Design review of a minibinder against 2-oxoacid:ferredoxin oxidoreductase subunit gamma

The target was 2-oxoacid:ferredoxin oxidoreductase subunit gamma from a candidate division WOR-3 bacterium.

Target sequence: MKKEIRIAGTGGQGIIFAAIVLAEAVGVYENKYVSQTQSYGPEARGGASKADIIISDKPIYFPQTQNLDILACLSRQALEEYIKKLKENGILIIDSYYCGNFNKENIKIYAFPFSLIAKEKLGRELFANIILLGSLARFTEIVKIESLKKAISHRVTPQFLEMNERALMVGYHIDQL

Starting binder: MELEEAKKELKKLKKAVKKLAKGNEVKTKLYLDDGDFYVIYFEWIDDDGTKIIIQYFRAPKNQ

Co-folded model of the target and the binder:
């Protein structure tokens, strides 16, 4: 099994943090091979920001994504930039609040207003990335929700733990809201 | 994963990462994150000035 995942959006949407949480969850708490890639610089900032994760049952000696199994987008610009990298029968997860309506044949689309839900249920749009991670776990099953909780617990200070765990569970149960 | 195993994995991964970096100087690190797991870290500046970071997270043995 090998899966190529991209989480993308704009600067300030916590894309890199979400990718690191996912990579820790899978690599450490589920004992799989994982690589996480990110980039910085003027040329890497074409308005869209991304972070890539490769998950495998075998060592990863080519840590560059080629064809995405899963694309998760928090902005319309990222969606438009990266949709052509998504495989046929791949999974698209988008923040409908910023991405708007989108349809494409031969892919599975999960569209929820992550940013609006973050604002209304958690008081801050900045939780949209963690809500998205919860939904990613629910709909793709590439990671267990408990592994994501462990990674969050390691990465946030105790005073922010409860809110981040709430965000994660809001996303995990998003189809029941 | 024991330290010696992590060092062996770093050597194998570095060889692959150096090919990806196409001759650019690759900074490497191996460290134990808060004592719980190993991080194998690679960083370089690409030909267009973009900083690239690749990280591998590895559970300790028996976790």
């Amino acid at each position: 099994m090998k899966k190529e995942i991209r989480i993308a959006g704009t600067g300030g949407q916590g894309i890199i943090f979400a990718a690191i949480v996912l990579a820790e969850a899978v690599g450490v708490y589920e004992n799989k091979y994982v690589s996480q890639t990110q980039s910085y610089g003027p040329e890497a900032r074409g308005g869209a920001s991304k972070a890539d994760i490769i998950i495998s049952d075998k060592p990863i000696y080519f840590p560059q994504t080629q064809n995405l199994d899963i694309l998760a987008c928090l902005s319309r610009q990222a969606l438009e930039e990266y949709i052509k990298k998504l495989k046929e029968n791949g999974i698209l997860i988008i923040d409908s609040y910023y991405c708007g309506n989108f349809n494409k044949e031969n892919i599975k689309i999960y569209a929820f207003p992550f940013s609006l839900i973050a604002k209304e249920k958690l008081g801050r749009e900045l939780f949209a990335n963690i809500i998205l991670l919860g939904s990613l776990a629910r709909f793709t099953e590439i990671v267990k929700i408990e592994s994501l909780k462990k990674a969050i617990s390691h990465r946030v200070t105790p005073q922010f733990l409860e809110m981040n765990e709430r965000a994660l569970m809001v996303g995990y149960h998003i189809d029941q809201l | 994963m024991e330290l010696e195993e992590a060092k062996k994995e770093l050597k194998k991964l570095k060889k692959a990462v150096k090919k990806l970096a196409k001759g650019n100087e690759v900074k490497t690190k191996l460290y134990l994150d808060d004592g719980d797991f190993y991080v194998i870290y690679f960083e370089w500046i690409d030909d267009d000035g973009t900083k690239i970071i690749i990280q591998y997270f590895r559970a300790p043995k028996n976790q």

All structures and changes in binding described here were predicted by computation, not measured.

Mutant 1. Glu9Ile and Ala16Ile were made together in the binder's first helix, where Glu9 had grazed target Tyr33 and Ala16 had rested against target Tyr61. The mutant was predicted to bind worse than the starting template. Ile9 made no lasting contact, Ile16 still met Tyr61, and binder Tyr56 lost its hydrogen bond to the backbone of target Ile60. Added bulk may have shifted the fit, but neither change was tested alone.

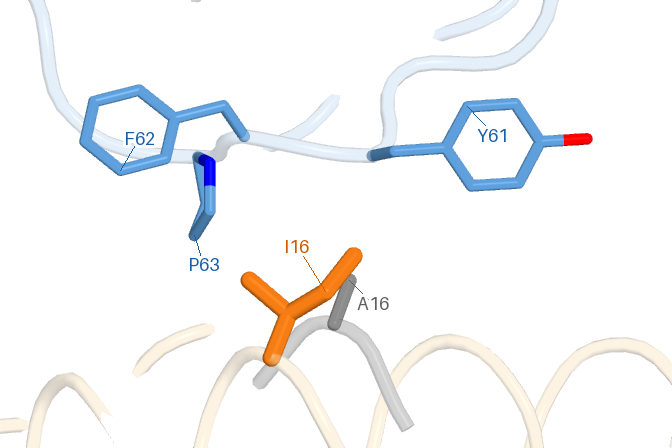
Ala16Ile beside target Tyr61, Phe62 and Pro63, with the old side chain gray, the new one orange and target residues blue. Here and below, any dashes link polar atoms that lie close in one sampled model; a bond that most other predictions lack is treated as absent in the text.

Mutant 2. Phe37Glu, in the binder's second strand, replaced a ring that lay against target Glu24, Val28 and His154. Predicted binding was far worse. Glu37 kept only the Val28 contact and sat near the like charge of Glu24, so repulsion probably compounded the loss of nonpolar surface.

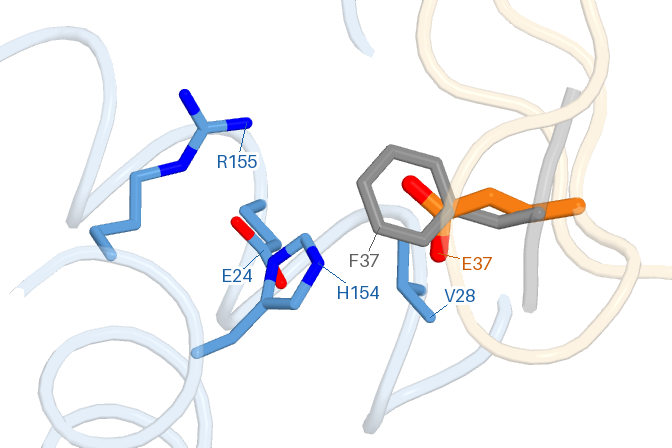
Phe37Glu with target Glu24, Val28, His154 and Arg155.

Mutant 3. Gln55Arg altered a third-strand residue that hydrogen-bonded to target Gln36 through both backbone and side chain. This mutant was predicted to bind better and became the template. Arg55 kept those bonds and added one to target Gln38, plausibly through its longer reach and extra donors. Binder Asp33 and Asp34 also traded hydrogen bonds to target His154 for packing, and Asp33 formed a salt bridge with target Arg155.

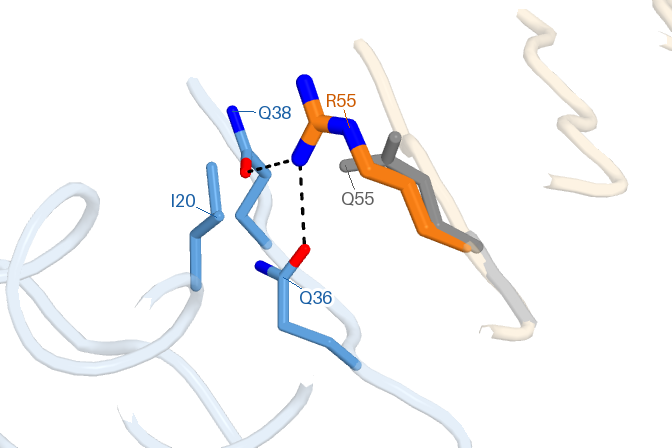
Gln55Arg with target Ile20, Gln36 and Gln38.

Mutant 4. Asp33Glu lengthened the first-strand acid that touched target His154 and paired with Arg155. The mutant was predicted to bind about as well as the template, which was retained. Glu33 kept the His154 contact but lost the salt bridge, while binder Asp34 regained its hydrogen bond to His154. Either the bridge was worth little or the exchange evened out.

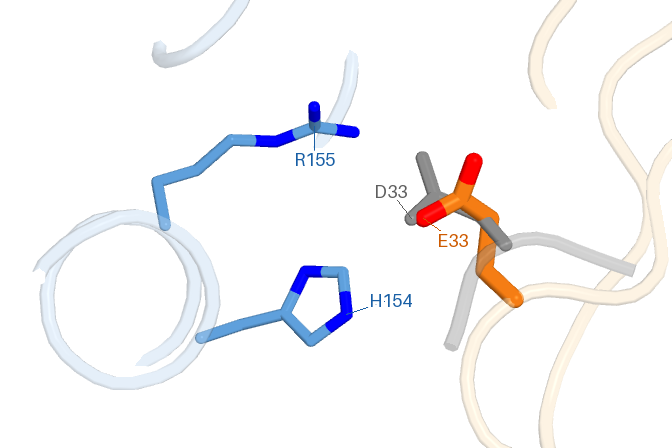
Asp33Glu with target His154 and Arg155.

Mutant 5. Ala59Lys changed a loop residue, just past the third strand, that nestled against target Val28 and Asn31. It was predicted to bind worse. Lys59 touched Val28 but no longer Asn31, suggesting that a long, charged side chain fitted this spot poorly.

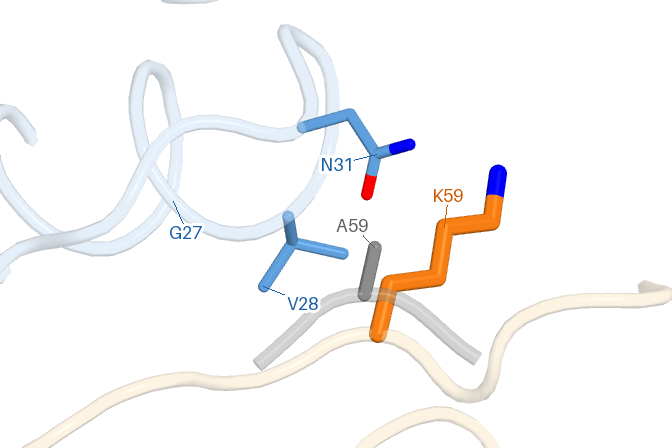
Ala59Lys with target Gly27, Val28 and Asn31.

Mutant 6. Lys12Glu reversed the charge of a helix residue lying against target Tyr61. Predicted binding was essentially unchanged, and Lys12 stayed. Glu12 only brushed the ring, so this contact probably contributed little.

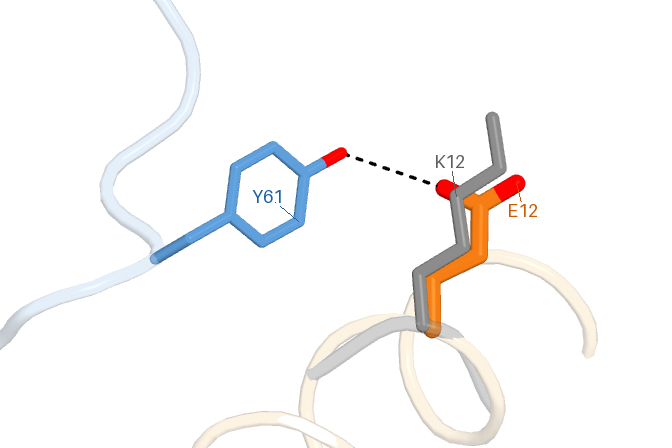
Lys12Glu with target Tyr61.

Mutant 7. Phe37Met put a flexible, nonpolar chain in place of the ring touching target Glu24, Val28 and His154. The result was predicted to bind worse. Met37 held Glu24 and Val28 but lost His154, and binder Lys12 slipped off target Tyr61. Nonpolar character seemed to help, since methionine cost less than glutamate, but it did not replace the broad ring.

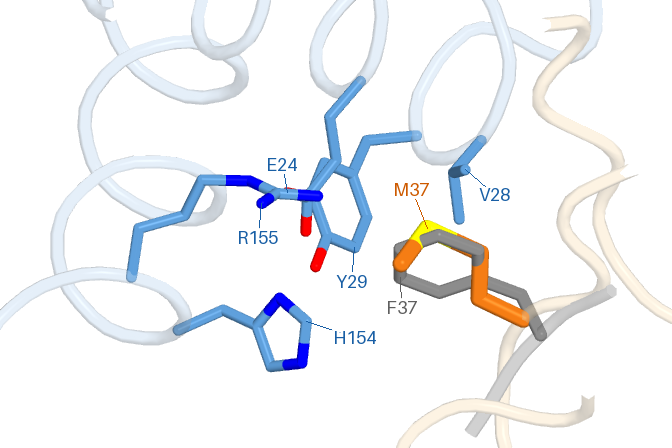
Phe37Met with target Glu24, Val28, Tyr29, His154 and Arg155.

Mutant 8. Tyr56Val shortened a third-strand residue that touched target Ser35, Ile60 and Pro63 and hydrogen-bonded to the Ile60 backbone. This mutant was predicted to bind far worse. Val56 reached only Ser35, and other contacts fell away, including binder Ala16 with target Tyr61. Valine presumably lacked both the length and the hydroxyl to hold this target loop.

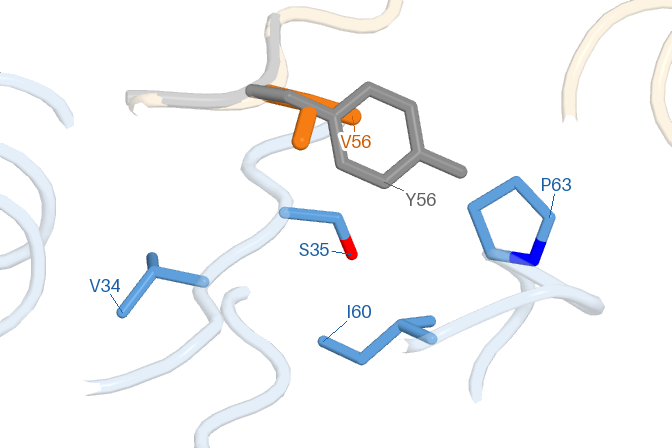
Tyr56Val with target Val34, Ser35, Ile60 and Pro63.

Mutant 9. Lys51Arg changed a third-strand residue that lay against target Tyr40 and paired with its backbone. Predicted binding stayed level, so the template was kept. Arg51 made the same contacts, as might be expected of another long, basic side chain, although binder Lys12 lost touch with target Tyr61.

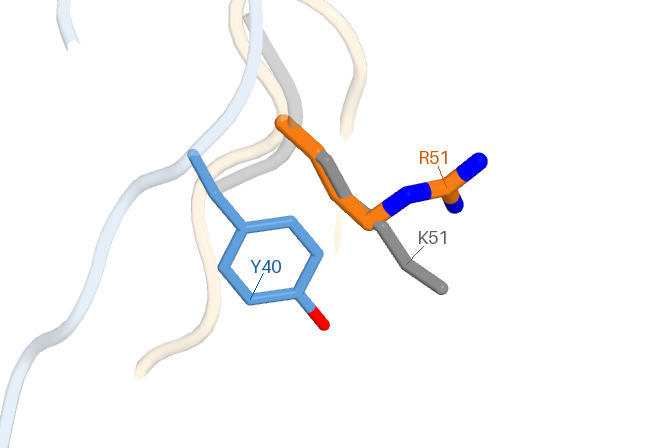
Lys51Arg with target Tyr40.

Mutant 10. Phe37Arg placed a positive charge where the ring had met target Glu24, Val28 and His154. It was predicted to bind far worse. Arg37 nevertheless formed a salt bridge with Glu24, hydrogen-bonded to target Tyr29 and touched Val28 and His154, while binder Asp33 ended up near the like charge of Glu24. The new polar bonds probably could not repay the cost of putting a charge in a site suited to an aromatic ring.

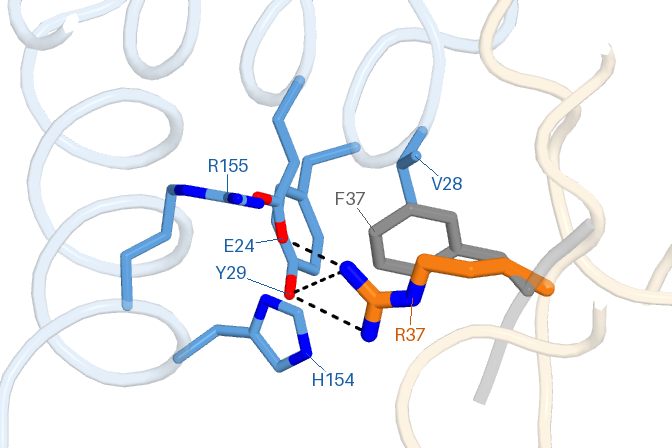
Phe37Arg with target Glu24, Val28, Tyr29, His154 and Arg155.

Mutant 11. Glu4Lys reversed a charge early in the helix, at a position with no lasting target contact. The mutant was predicted to bind much like the template and was not adopted. Lys4 also stayed clear of the target, which likely explained the indifference.

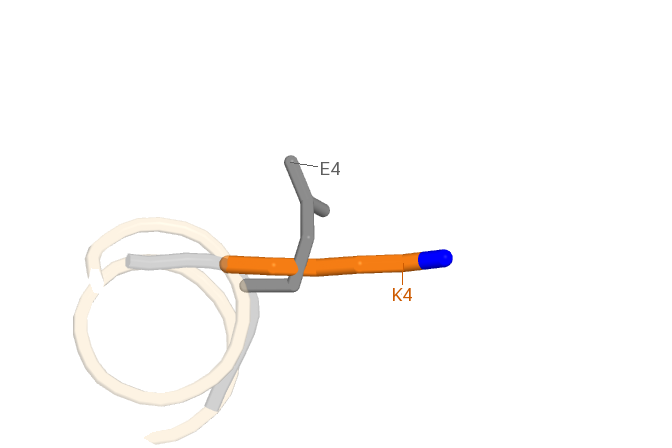
Glu4Lys, with no target residue near enough to be drawn.

Mutant 12. Arg55Pro replaced the residue that paired with the backbone of target Gln36 and hydrogen-bonded to Gln36 and Gln38. Binding was predicted to be far worse. No reliable bound arrangement emerged, so new contacts could not be assigned. Proline has no backbone NH to donate, and it probably broke the strand pairing as well as removing the side-chain bonds.

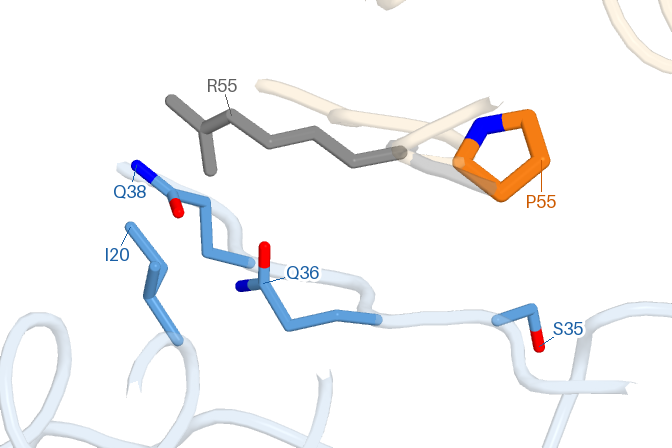
Arg55Pro laid onto the template's pose, with target Ile20, Ser35, Gln36 and Gln38.

Mutant 13. Lys51Asn shortened and neutralized the residue that touched target Tyr40 and bonded to its backbone. It was predicted to bind neither better nor worse, and Lys51 remained. Asn51 preserved both contacts. Taken with the arginine result, this suggested that the backbone mattered more here than the side chain.

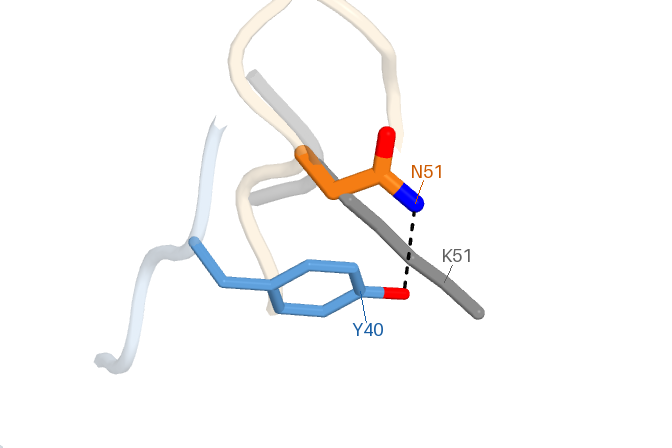
Lys51Asn with target Tyr40.

Mutant 14. Phe57Ile changed the third-strand ring that covered target Ile20, Ala23, Glu24 and Val34. The mutant was predicted to bind far worse. Ile57 touched Ala23 and Gly27 and gained a backbone hydrogen bond with Val34, but binder Tyr56 lost its bond to target Ile60. The branched side chain may have pulled this end of the strand into a poorer position.

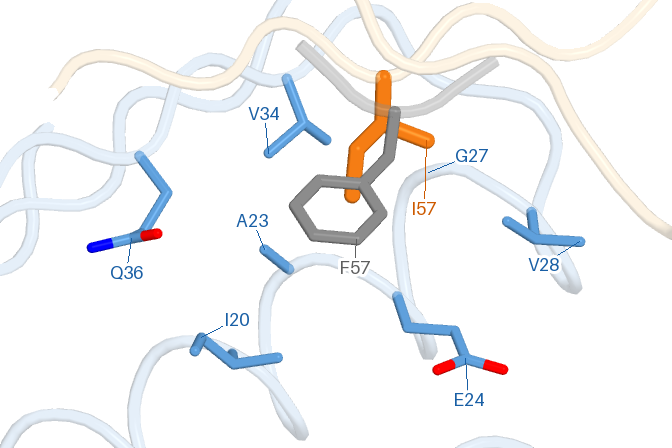
Phe57Ile with target Ile20, Ala23, Glu24, Gly27, Val28, Val34 and Gln36.

Mutant 15. Ala59Ser added a hydroxyl to the loop residue against target Val28 and Asn31. Predicted binding was about the same, and the template stood. Ser59 kept both contacts and added hydrogen bonds to Asn31 and the backbone of target Gly27. Serine was apparently small enough to fit, though its extra bonds brought no evident gain.

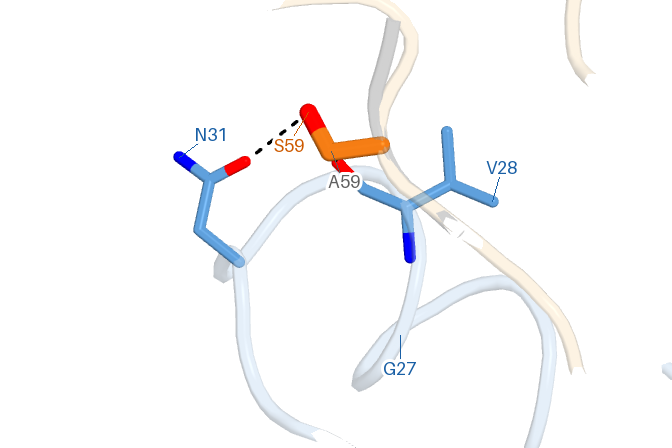
Ala59Ser with target Gly27, Val28 and Asn31.

Mutant 16. Asp36Lys and Phe57Pro were made together. Asp36, in the second strand, had only skimmed target His154, while Phe57 had covered target Ile20, Ala23, Glu24 and Val34. The pair was predicted to bind better and became the template. Lys36 lay against His154, and binder Asp34 hydrogen-bonded to it. Pro57 touched just Ala23 and Val34, and binder Tyr56 kept its bond to target Ile60 while losing its packing against Ile60 and Pro63. Lysine's reach may have helped, or proline may have stiffened the strand's end, but neither change could be credited alone.

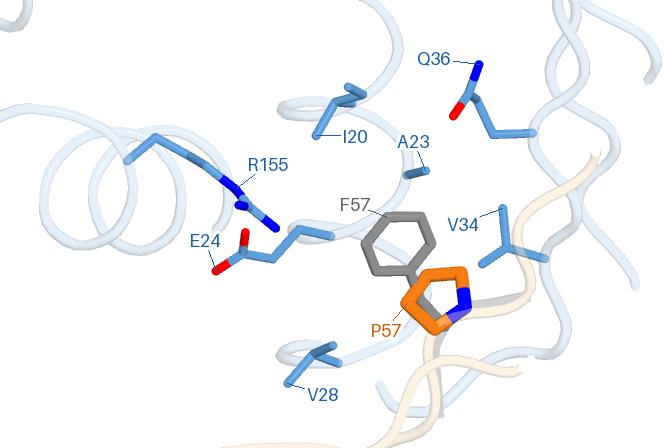
Phe57Pro with target Ile20, Ala23, Glu24, Val28, Val34, Gln36 and Arg155.

Mutant 17. Asp33Glu was made on the new template, where Asp33 formed a salt bridge with target Arg155. Predicted binding hardly moved, and Asp33 was retained. Glu33 kept the bridge this time, so either acid seemed adequate.

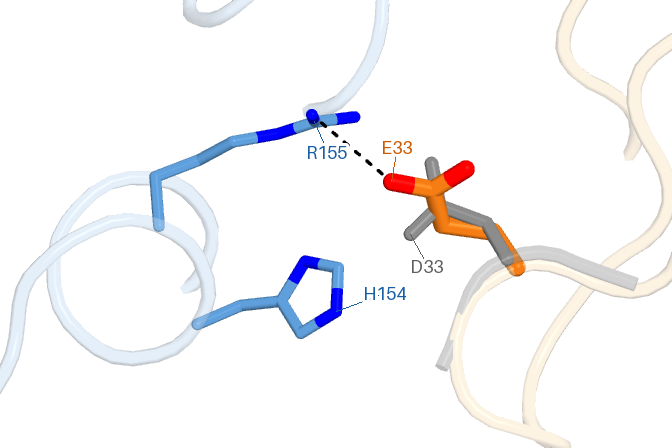
Asp33Glu with target His154 and Arg155.

The best design overall was mutant 16, carrying Asp36Lys, Gln55Arg and Phe57Pro. It was predicted to bind far better than the starting binder, with a confidently modelled interface.

Final binder: MELEEAKKELKKLKKAVKKLAKGNEVKTKLYLDDGKFYVIYFEWIDDDGTKIIIRYPRAPKNQ

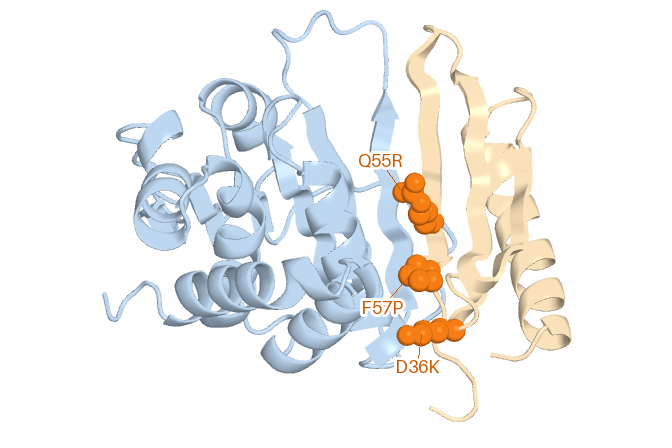
The final complex, with the target pale blue, the binder pale orange and side chains that differ from the start as orange spheres.

The predictions favored a binder strand paired along the target's, with binder positions 51, 53 and 55 bonded to the backbones of target Tyr40, Gln38 and Gln36. Position 55 did best with arginine, a long donor reaching both glutamines, whereas proline there was strongly disfavored. Position 51 accepted lysine, arginine or asparagine.

On either side of that strand, the predictions favored keeping two aromatic residues. Binder Phe37, against target Glu24, Val28 and His154, outperformed methionine and, by a wide margin, either charge. Binder Tyr56 supplied a hydrogen bond to the backbone of target Ile60, and every modelled pose that lost it was predicted to bind worse. At binder position 57, isoleucine was disfavored, while proline was supported only in combination with Lys36 against target His154. Position 59 suited a small residue, alanine or serine, rather than lysine.

The binder's helix covered target Tyr61, Pro63 and Gln64. Charge reversals at its positions 4 and 12 made little predicted difference, but isoleucines at 9 and 16 together were unfavorable. Either acid served at binder position 33, near target Arg155. Overall, the predictions favored preserving the strand pairing and the aromatic residues at 37 and 56 over simply adding polar contacts.